# Mutating a nanobody against a DUF4783 domain-containing protein

The target was a DUF4783 domain-containing protein from unclassified Bacteroidota.

Target sequence: MGFTQTQTIPPVIINALKVGNAAELAKNFNTEVELVILETEEVYSKAQSEIILKDFFAKNKPNDFKILHQGGKEDSKYGIGNLSTSNNVFRVYFLLKMKNEKLLIHQLRIEDNDE

Starting nanobody, numbered sequentially along the chain: EVQLVESGGGLVQPGGSLRLSCAASGRTSRILAMAWFRQAPGQEREFVAGIDIFLGDTLYADSVRGRFTNSRDNSKNTLYLQMNSLRAEDTAVYYCAATTSVVEDLAKIGGAVNYWGQGTLVTVSS

Folding the sequences together gives this model.
Amino acid sequence: MGFTQTQTIPPVIINALKVGNAAELAKNFNTEVELVILETEEVYSKAQSEIILKDFFAKNKPNDFKILHQGGKEDSKYGIGNLSTSNNVFRVYFLLKMKNEKLLIHQLRIEDNDE
Amino acid sequence: EVQLVESGGGLVQPGGSLRLSCAASGRTSRILAMAWFRQAPGQEREFVAGIDIFLGDTLYADSVRGRFTNSRDNSKNTLYLQMNSLRAEDTAVYYCAATTSVVEDLAKIGGAVNYWGQGTLVTVSS
Repeated sequence: MGFTQTQTIPPVIINALKVGNAAELAKNFNTEVELVILETEEVYSKAQSEIILKDFFAKNKPNDFKILHQGGKEDSKYGIGNLSTSNNVFRVYFLLKMKNEKLLIHQLRIEDNDE
Repeated sequence: EVQLVESGGGLVQPGGSLRLSCAASGRTSRILAMAWFRQAPGQEREFVAGIDIFLGDTLYADSVRGRFTNSRDNSKNTLYLQMNSLRAEDTAVYYCAATTSVVEDLAKIGGAVNYWGQGTLVTVSS
């Protein structure tokens, strides 16, 4: 029996964030991804995005990720969560869009949760 | 915190064009949506056009659809409103608005606005 609906945020994305696995997270990237990391906002290739996130996770080693809210439509889902790390708790936003019957990450935002 | 500064207002004849700019400064990476509102004398502030930066939606009020184009320059943190085929009823103070909240329905952005500009006056008159 195949999927009747693909509106659920893939658990692999949640787990990859929780453990800081940039390679696993990147398997779910679109060919280009908008990354907004703290004050830097740019569009990167899948490969560049993996490198940037690997560096971020190396400097901010995650120990937990908790979804605070999720929503969206059939072909477009989003999640908001808190990423607890060795240095700080970050607010993470991610936007998934359906492409060829798979939800892929099109945007990932990581902001300082101090304010 | 975020500051929004509008510019580009002025006096124009019916049928003319104007381009408004809204420069955002401060912690602009936290902005998730931006919009233009306008307020004519004796009227309530009304939604004109919006762009959802996070969710990617766009929306125009029916009264301006096809005449106004809302666009954003990511590298400059600037929101533009290109206003063509202007009419007397477009006369108003135009305000830039921004929110740091997720807005699933862009038509309702007014209830989520965190930051307003001071406005720029557009007068369409013979």

All structures and binding effects described here were predicted by computation rather than measured.

## 1. S29Y and I31E

The first candidate changed S to Y at position 29 and I to E at position 31, both in CDR1, and predicted affinity fell sharply. Binder S29 had hydrogen-bonded to target E39 and the backbone of L38, while binder I31 had only grazed target R109. The candidate could not be placed reliably on the target. Crowding by tyrosine or an unsuitable new charge may have been responsible.

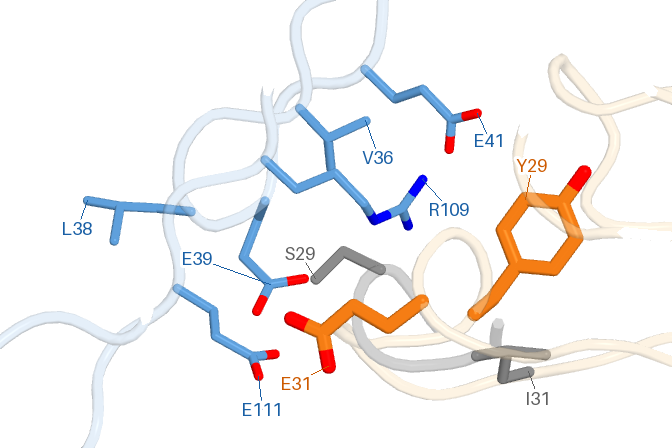
S29Y and I31E laid onto the starting pose, with old side chains gray, new ones orange, and target residues including L38, E39 and R109 blue. Only one of the repeated predictions is pictured each time, with dashes for its possible hydrogen bonds; the text follows the consensus of the predictions, so the two can differ.

## 2. I53W

Mutating I to W at position 53, in CDR2, was predicted to be strongly deleterious. The isoleucine had lightly touched target Q107 and R109, and with tryptophan no dependable binding mode emerged. A position with little contact apparently could still lack room for a broad, rigid ring.

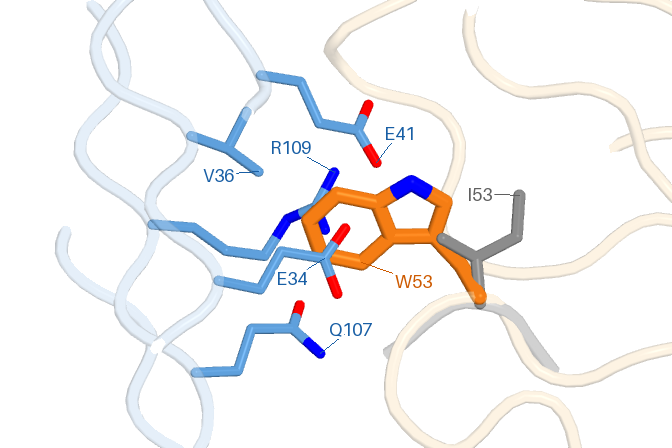
I53W superimposed on the starting pose, near target E41, Q107 and R109.

## 3. R27K

The CDR1 mutation R to K at position 27 was predicted to be neutral. Arginine had brushed target E39, whereas lysine formed a salt bridge with target D114. Ion pairs with loop residues often gain little over solvation by water, which may explain the tie. The starting design remained the current lead.

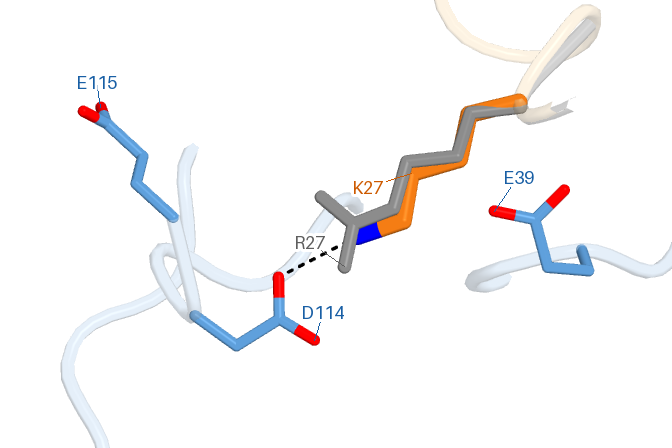
R27K with target E39, D114 and E115.

## 4. L32Y and F54V

The calculation heavily disfavored L to Y at position 32 combined with F to V at position 54. In CDR1, L32 had rested against target Y93 and R109. In CDR2, F54 had covered target strand residues Y78, Y93, F94, L95, Q107 and R109. No reliable complex was obtained. Valine was probably too short to span that patch, although the new tyrosine could also have interfered.

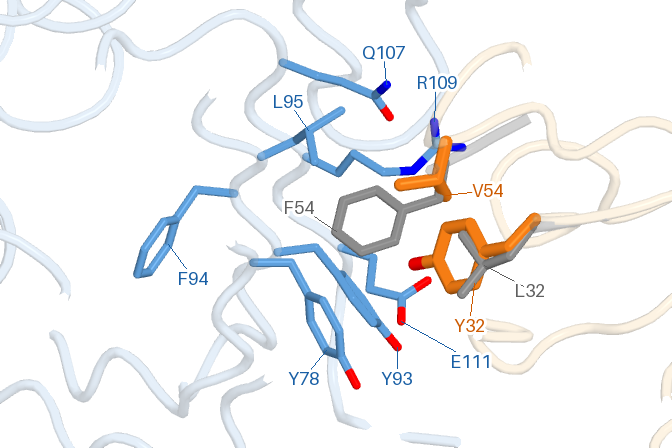
L32Y and F54V overlaid on the starting pose, with target residues including Y78, Y93 and L95.

## 5. S29V

With S to V at position 29, predicted affinity rose. Serine's hydrogen bonds to target L38 and E39 disappeared, but valine kept the packing against E39 and the backbone hydrogen bond to R109, and also reached target V36. A compact nonpolar contact seemed worth more here than hydrogen bonds that water could equally supply. This candidate became the current lead.

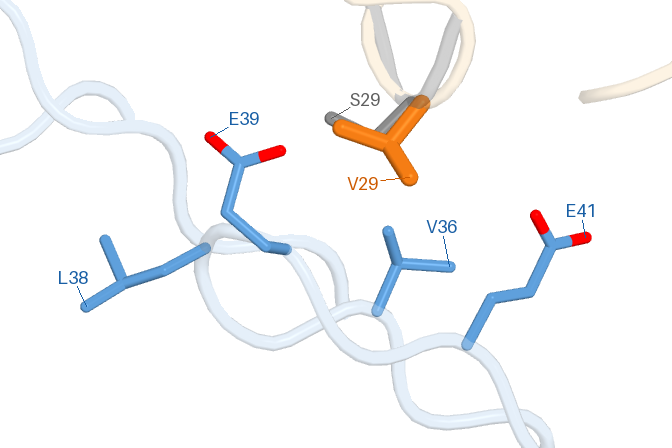
S29V beside target V36, L38, E39 and E41.

## 6. R27Y and V29N

A candidate carrying R to Y at position 27 and V to N at position 29 scored far below the current lead. In that lead's model, R27 formed a salt bridge with target E39, but tyrosine found no lasting partner. Asparagine restored a hydrogen bond to the backbone of target L38 while giving up the packing on V36 and E39. The regained bond apparently could not offset the combined losses.

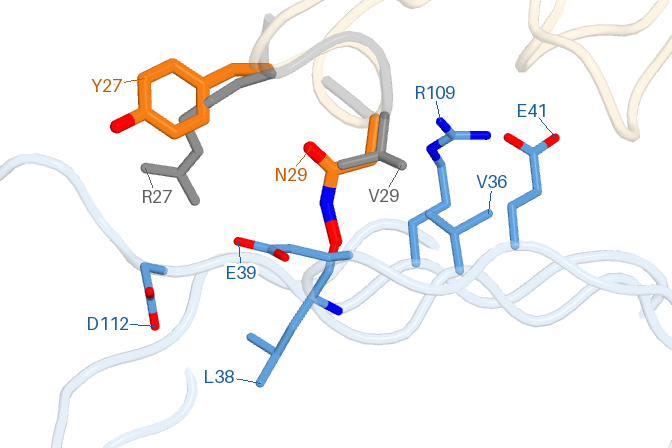
R27Y and V29N with target residues including V36, L38 and E39.

## 7. F54L and V102A

Predicted affinity fell steeply after F to L at position 54 and V to A at position 102. V102, in CDR3, had packed against target Y78, I80 and Y93, sharing both tyrosines with binder F54. The candidate had no trustworthy placement, plausibly because shrinking both side chains left this hydrophobic surface poorly covered.

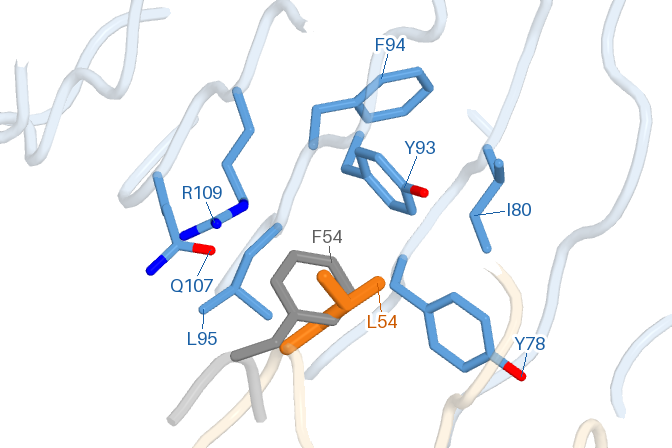
F54L among target residues including Y78, I80 and Y93.

## 8. R30E and E104L

Together, R to E at position 30 and E to L at position 104 greatly underperformed in silico. R30 in CDR1 had hydrogen-bonded to the backbone of target D112, and E104 in CDR3 had both touched and hydrogen-bonded to target Y78. The new binding geometry was uncertain. Leucine could not supply that hydrogen bond, and glutamate at position 30 may have been repelled by the target's acidic loop.

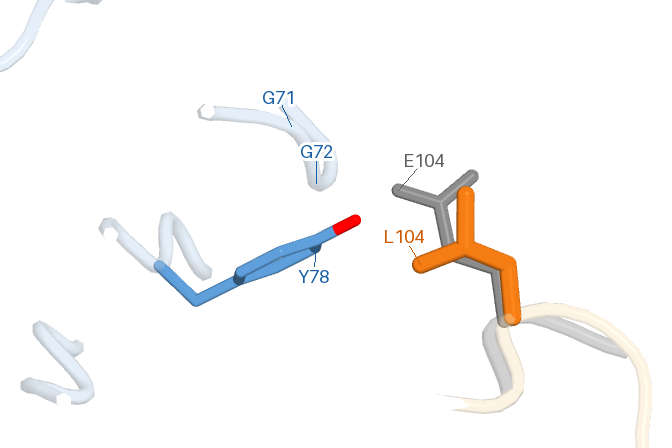
E104L laid onto the current lead's pose, near target G71, G72 and Y78.

## 9. I53V and F54V

Changing I to V at position 53 and F to V at position 54 was strongly disfavored by the calculation. No convincing complex formed in the model. Because binder I53 had made only marginal contact and F54 had packed extensively on the target's strands, loss of the ring was the likelier cause, though this pairing did not isolate it.

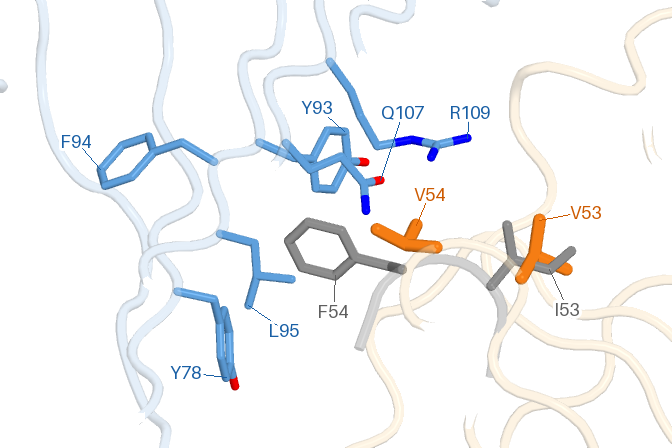
I53V and F54V superimposed on the current lead's pose, with target residues including Y93, Q107 and R109.

## 10. V29F and N114T

The pairing of V to F at position 29 with N to T at position 114 was predicted to be highly deleterious. Binder V29 had fitted against target V36 and E39, whereas N114 in CDR3 had no persistent target contact. The candidate could not be positioned with confidence. As with the earlier tyrosine, a ring may have been too large for position 29, but each had come with another mutation.

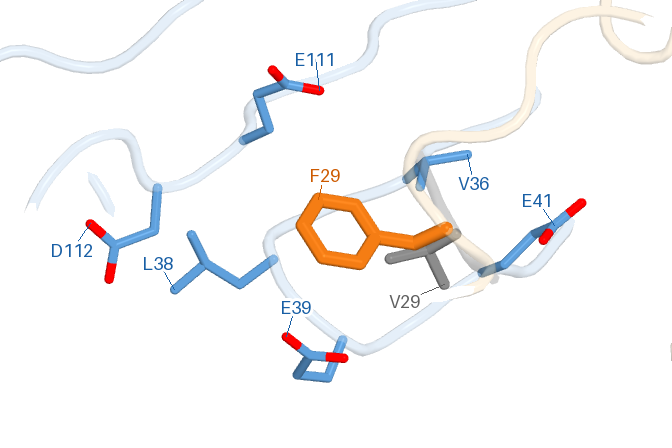
V29F overlaid on the current lead's pose, near target V36, L38 and E39.

## 11. I31L and F54L

With I to L at position 31 and F to L at position 54, the candidate scored far below the current lead. Binder I31 had scarcely met target R109, while F54 had lain across the patch around target Y93. No reliable arrangement was found, suggesting that leucine's hydrophobicity could not replace a flat aromatic face, although position 31 may have contributed.

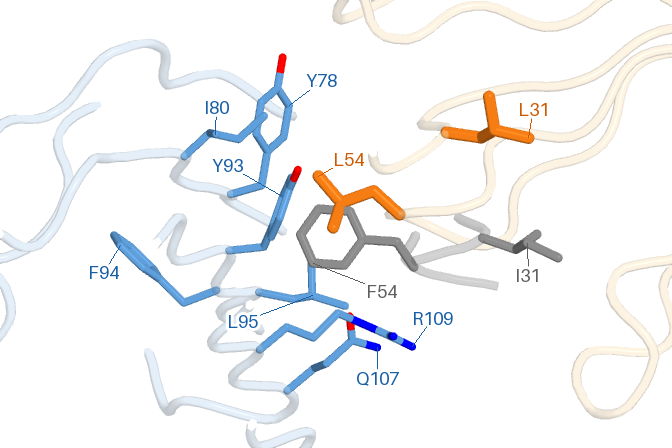
I31L and F54L with target residues including Y78, Y93 and R109.

## 12. I53F and F54L

Introducing I to F at position 53 and F to L at position 54 caused a large fall in predicted affinity. The original pair had contacted the target mainly through F54, and the new pair gave no credible binding mode. A ring on the neighboring residue, probably pointing elsewhere, did not appear to compensate for the one removed.

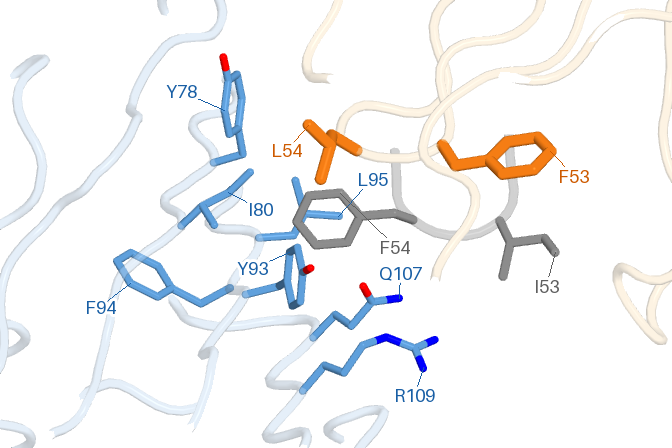
I53F and F54L near target Y93, L95 and Q107.

## 13. I53R and T58I

The calculation favored I to R at position 53 combined with T to I at position 58, both in CDR2. Where I53 had hardly engaged the target, arginine formed a salt bridge with target E41 and a backbone hydrogen bond to Q107. Its long, flexible chain may have gained enough from E41 to outweigh the nearby positive charge of target R109. Position 58 made no stable target contact before or after, though an indirect contribution remained possible. Both mutations joined V29 in the current lead.

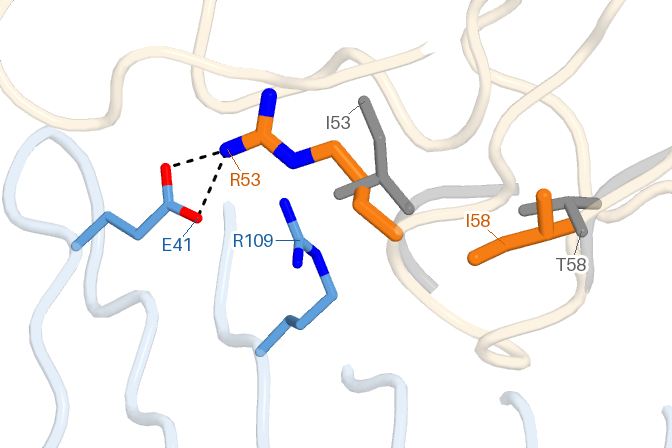
I53R and T58I with target E41 and R109.

## 14. L32F and D52N

A candidate with L to F at position 32 and D to N at position 52 outperformed the current lead in silico. Phenylalanine retained leucine's packing on target Y93 and R109 and extended it to E111, while binder I31 gained a backbone hydrogen bond to target R109. The larger face may have seated CDR1 more closely. Position 52, in CDR2, had no steady target partner in either form, but removing its charge could also have mattered. Both mutations were carried forward.

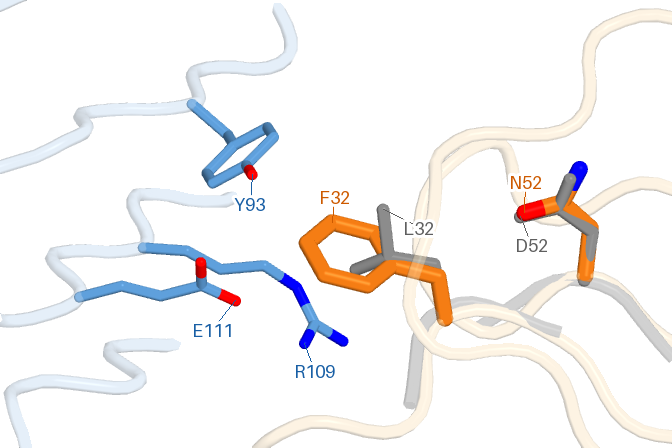
L32F and D52N with target Y93, R109 and E111.

## 15. F54Y

On its own, F to Y at position 54 was predicted to be severely deleterious. Phenylalanine had nestled among target Y78, Y93, F94, L95, Q107 and R109, and adding just a hydroxyl left no dependable complex. The site probably lacked either room or a hydrogen-bonding partner for that group.

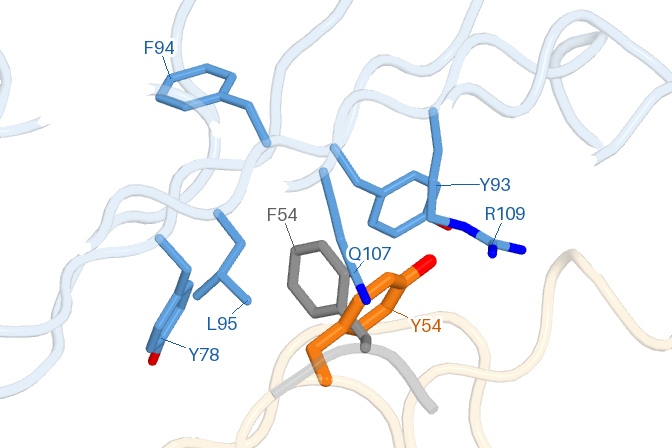
F54Y among target residues including Y78, Y93, F94 and L95.

## The final design and the target's preferences

The best design was candidate 14, which carried S29V, L32F, D52N, I53R and T58I. Its predicted affinity was far above that of the starting nanobody, and its interface was modelled with confidence.

Final sequence: EVQLVESGGGLVQPGGSLRLSCAASGRTVRIFAMAWFRQAPGQEREFVAGINRFLGDILYADSVRGRFTNSRDNSKNTLYLQMNSLRAEDTAVYYCAATTSVVEDLAKIGGAVNYWGQGTLVTVSS

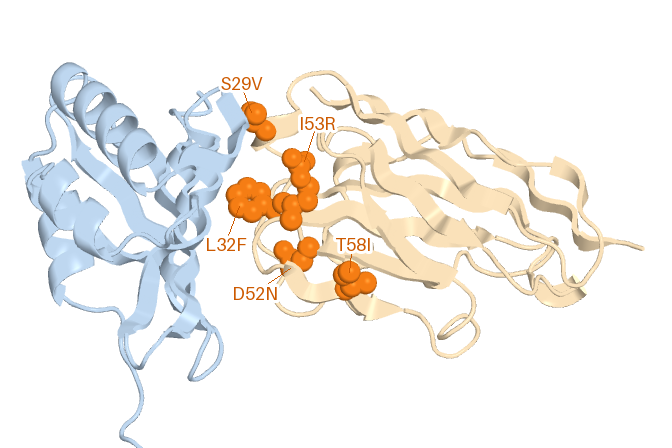
The final complex, with the target pale blue, the binder pale orange and side chains that differ from the start as orange spheres.

The predictions favored nonpolar cover for the target's strands around Y78 and Y93. Phenylalanine at binder position 54 was central, supported by F32, L55 and V102, with E104 hydrogen-bonding to target Y78. Compact, nonpolar valine suited position 29 beside target V36. Binder R27, R30 and R53 paired with target E39, D114 and E41, respectively, and lysine served about equally at position 27. Backbone hydrogen bonds tied CDR1 to target R109 and CDR2 to target Q107.

The clearest things to avoid were tyrosine at position 54 and tryptophan at position 53, each disfavored alone. Smaller side chains at 54 or 102, aromatics or asparagine at 29, glutamate at 30 and leucine at 104 were also disfavored by the calculation, but only in paired mutations, so their individual costs remained uncertain.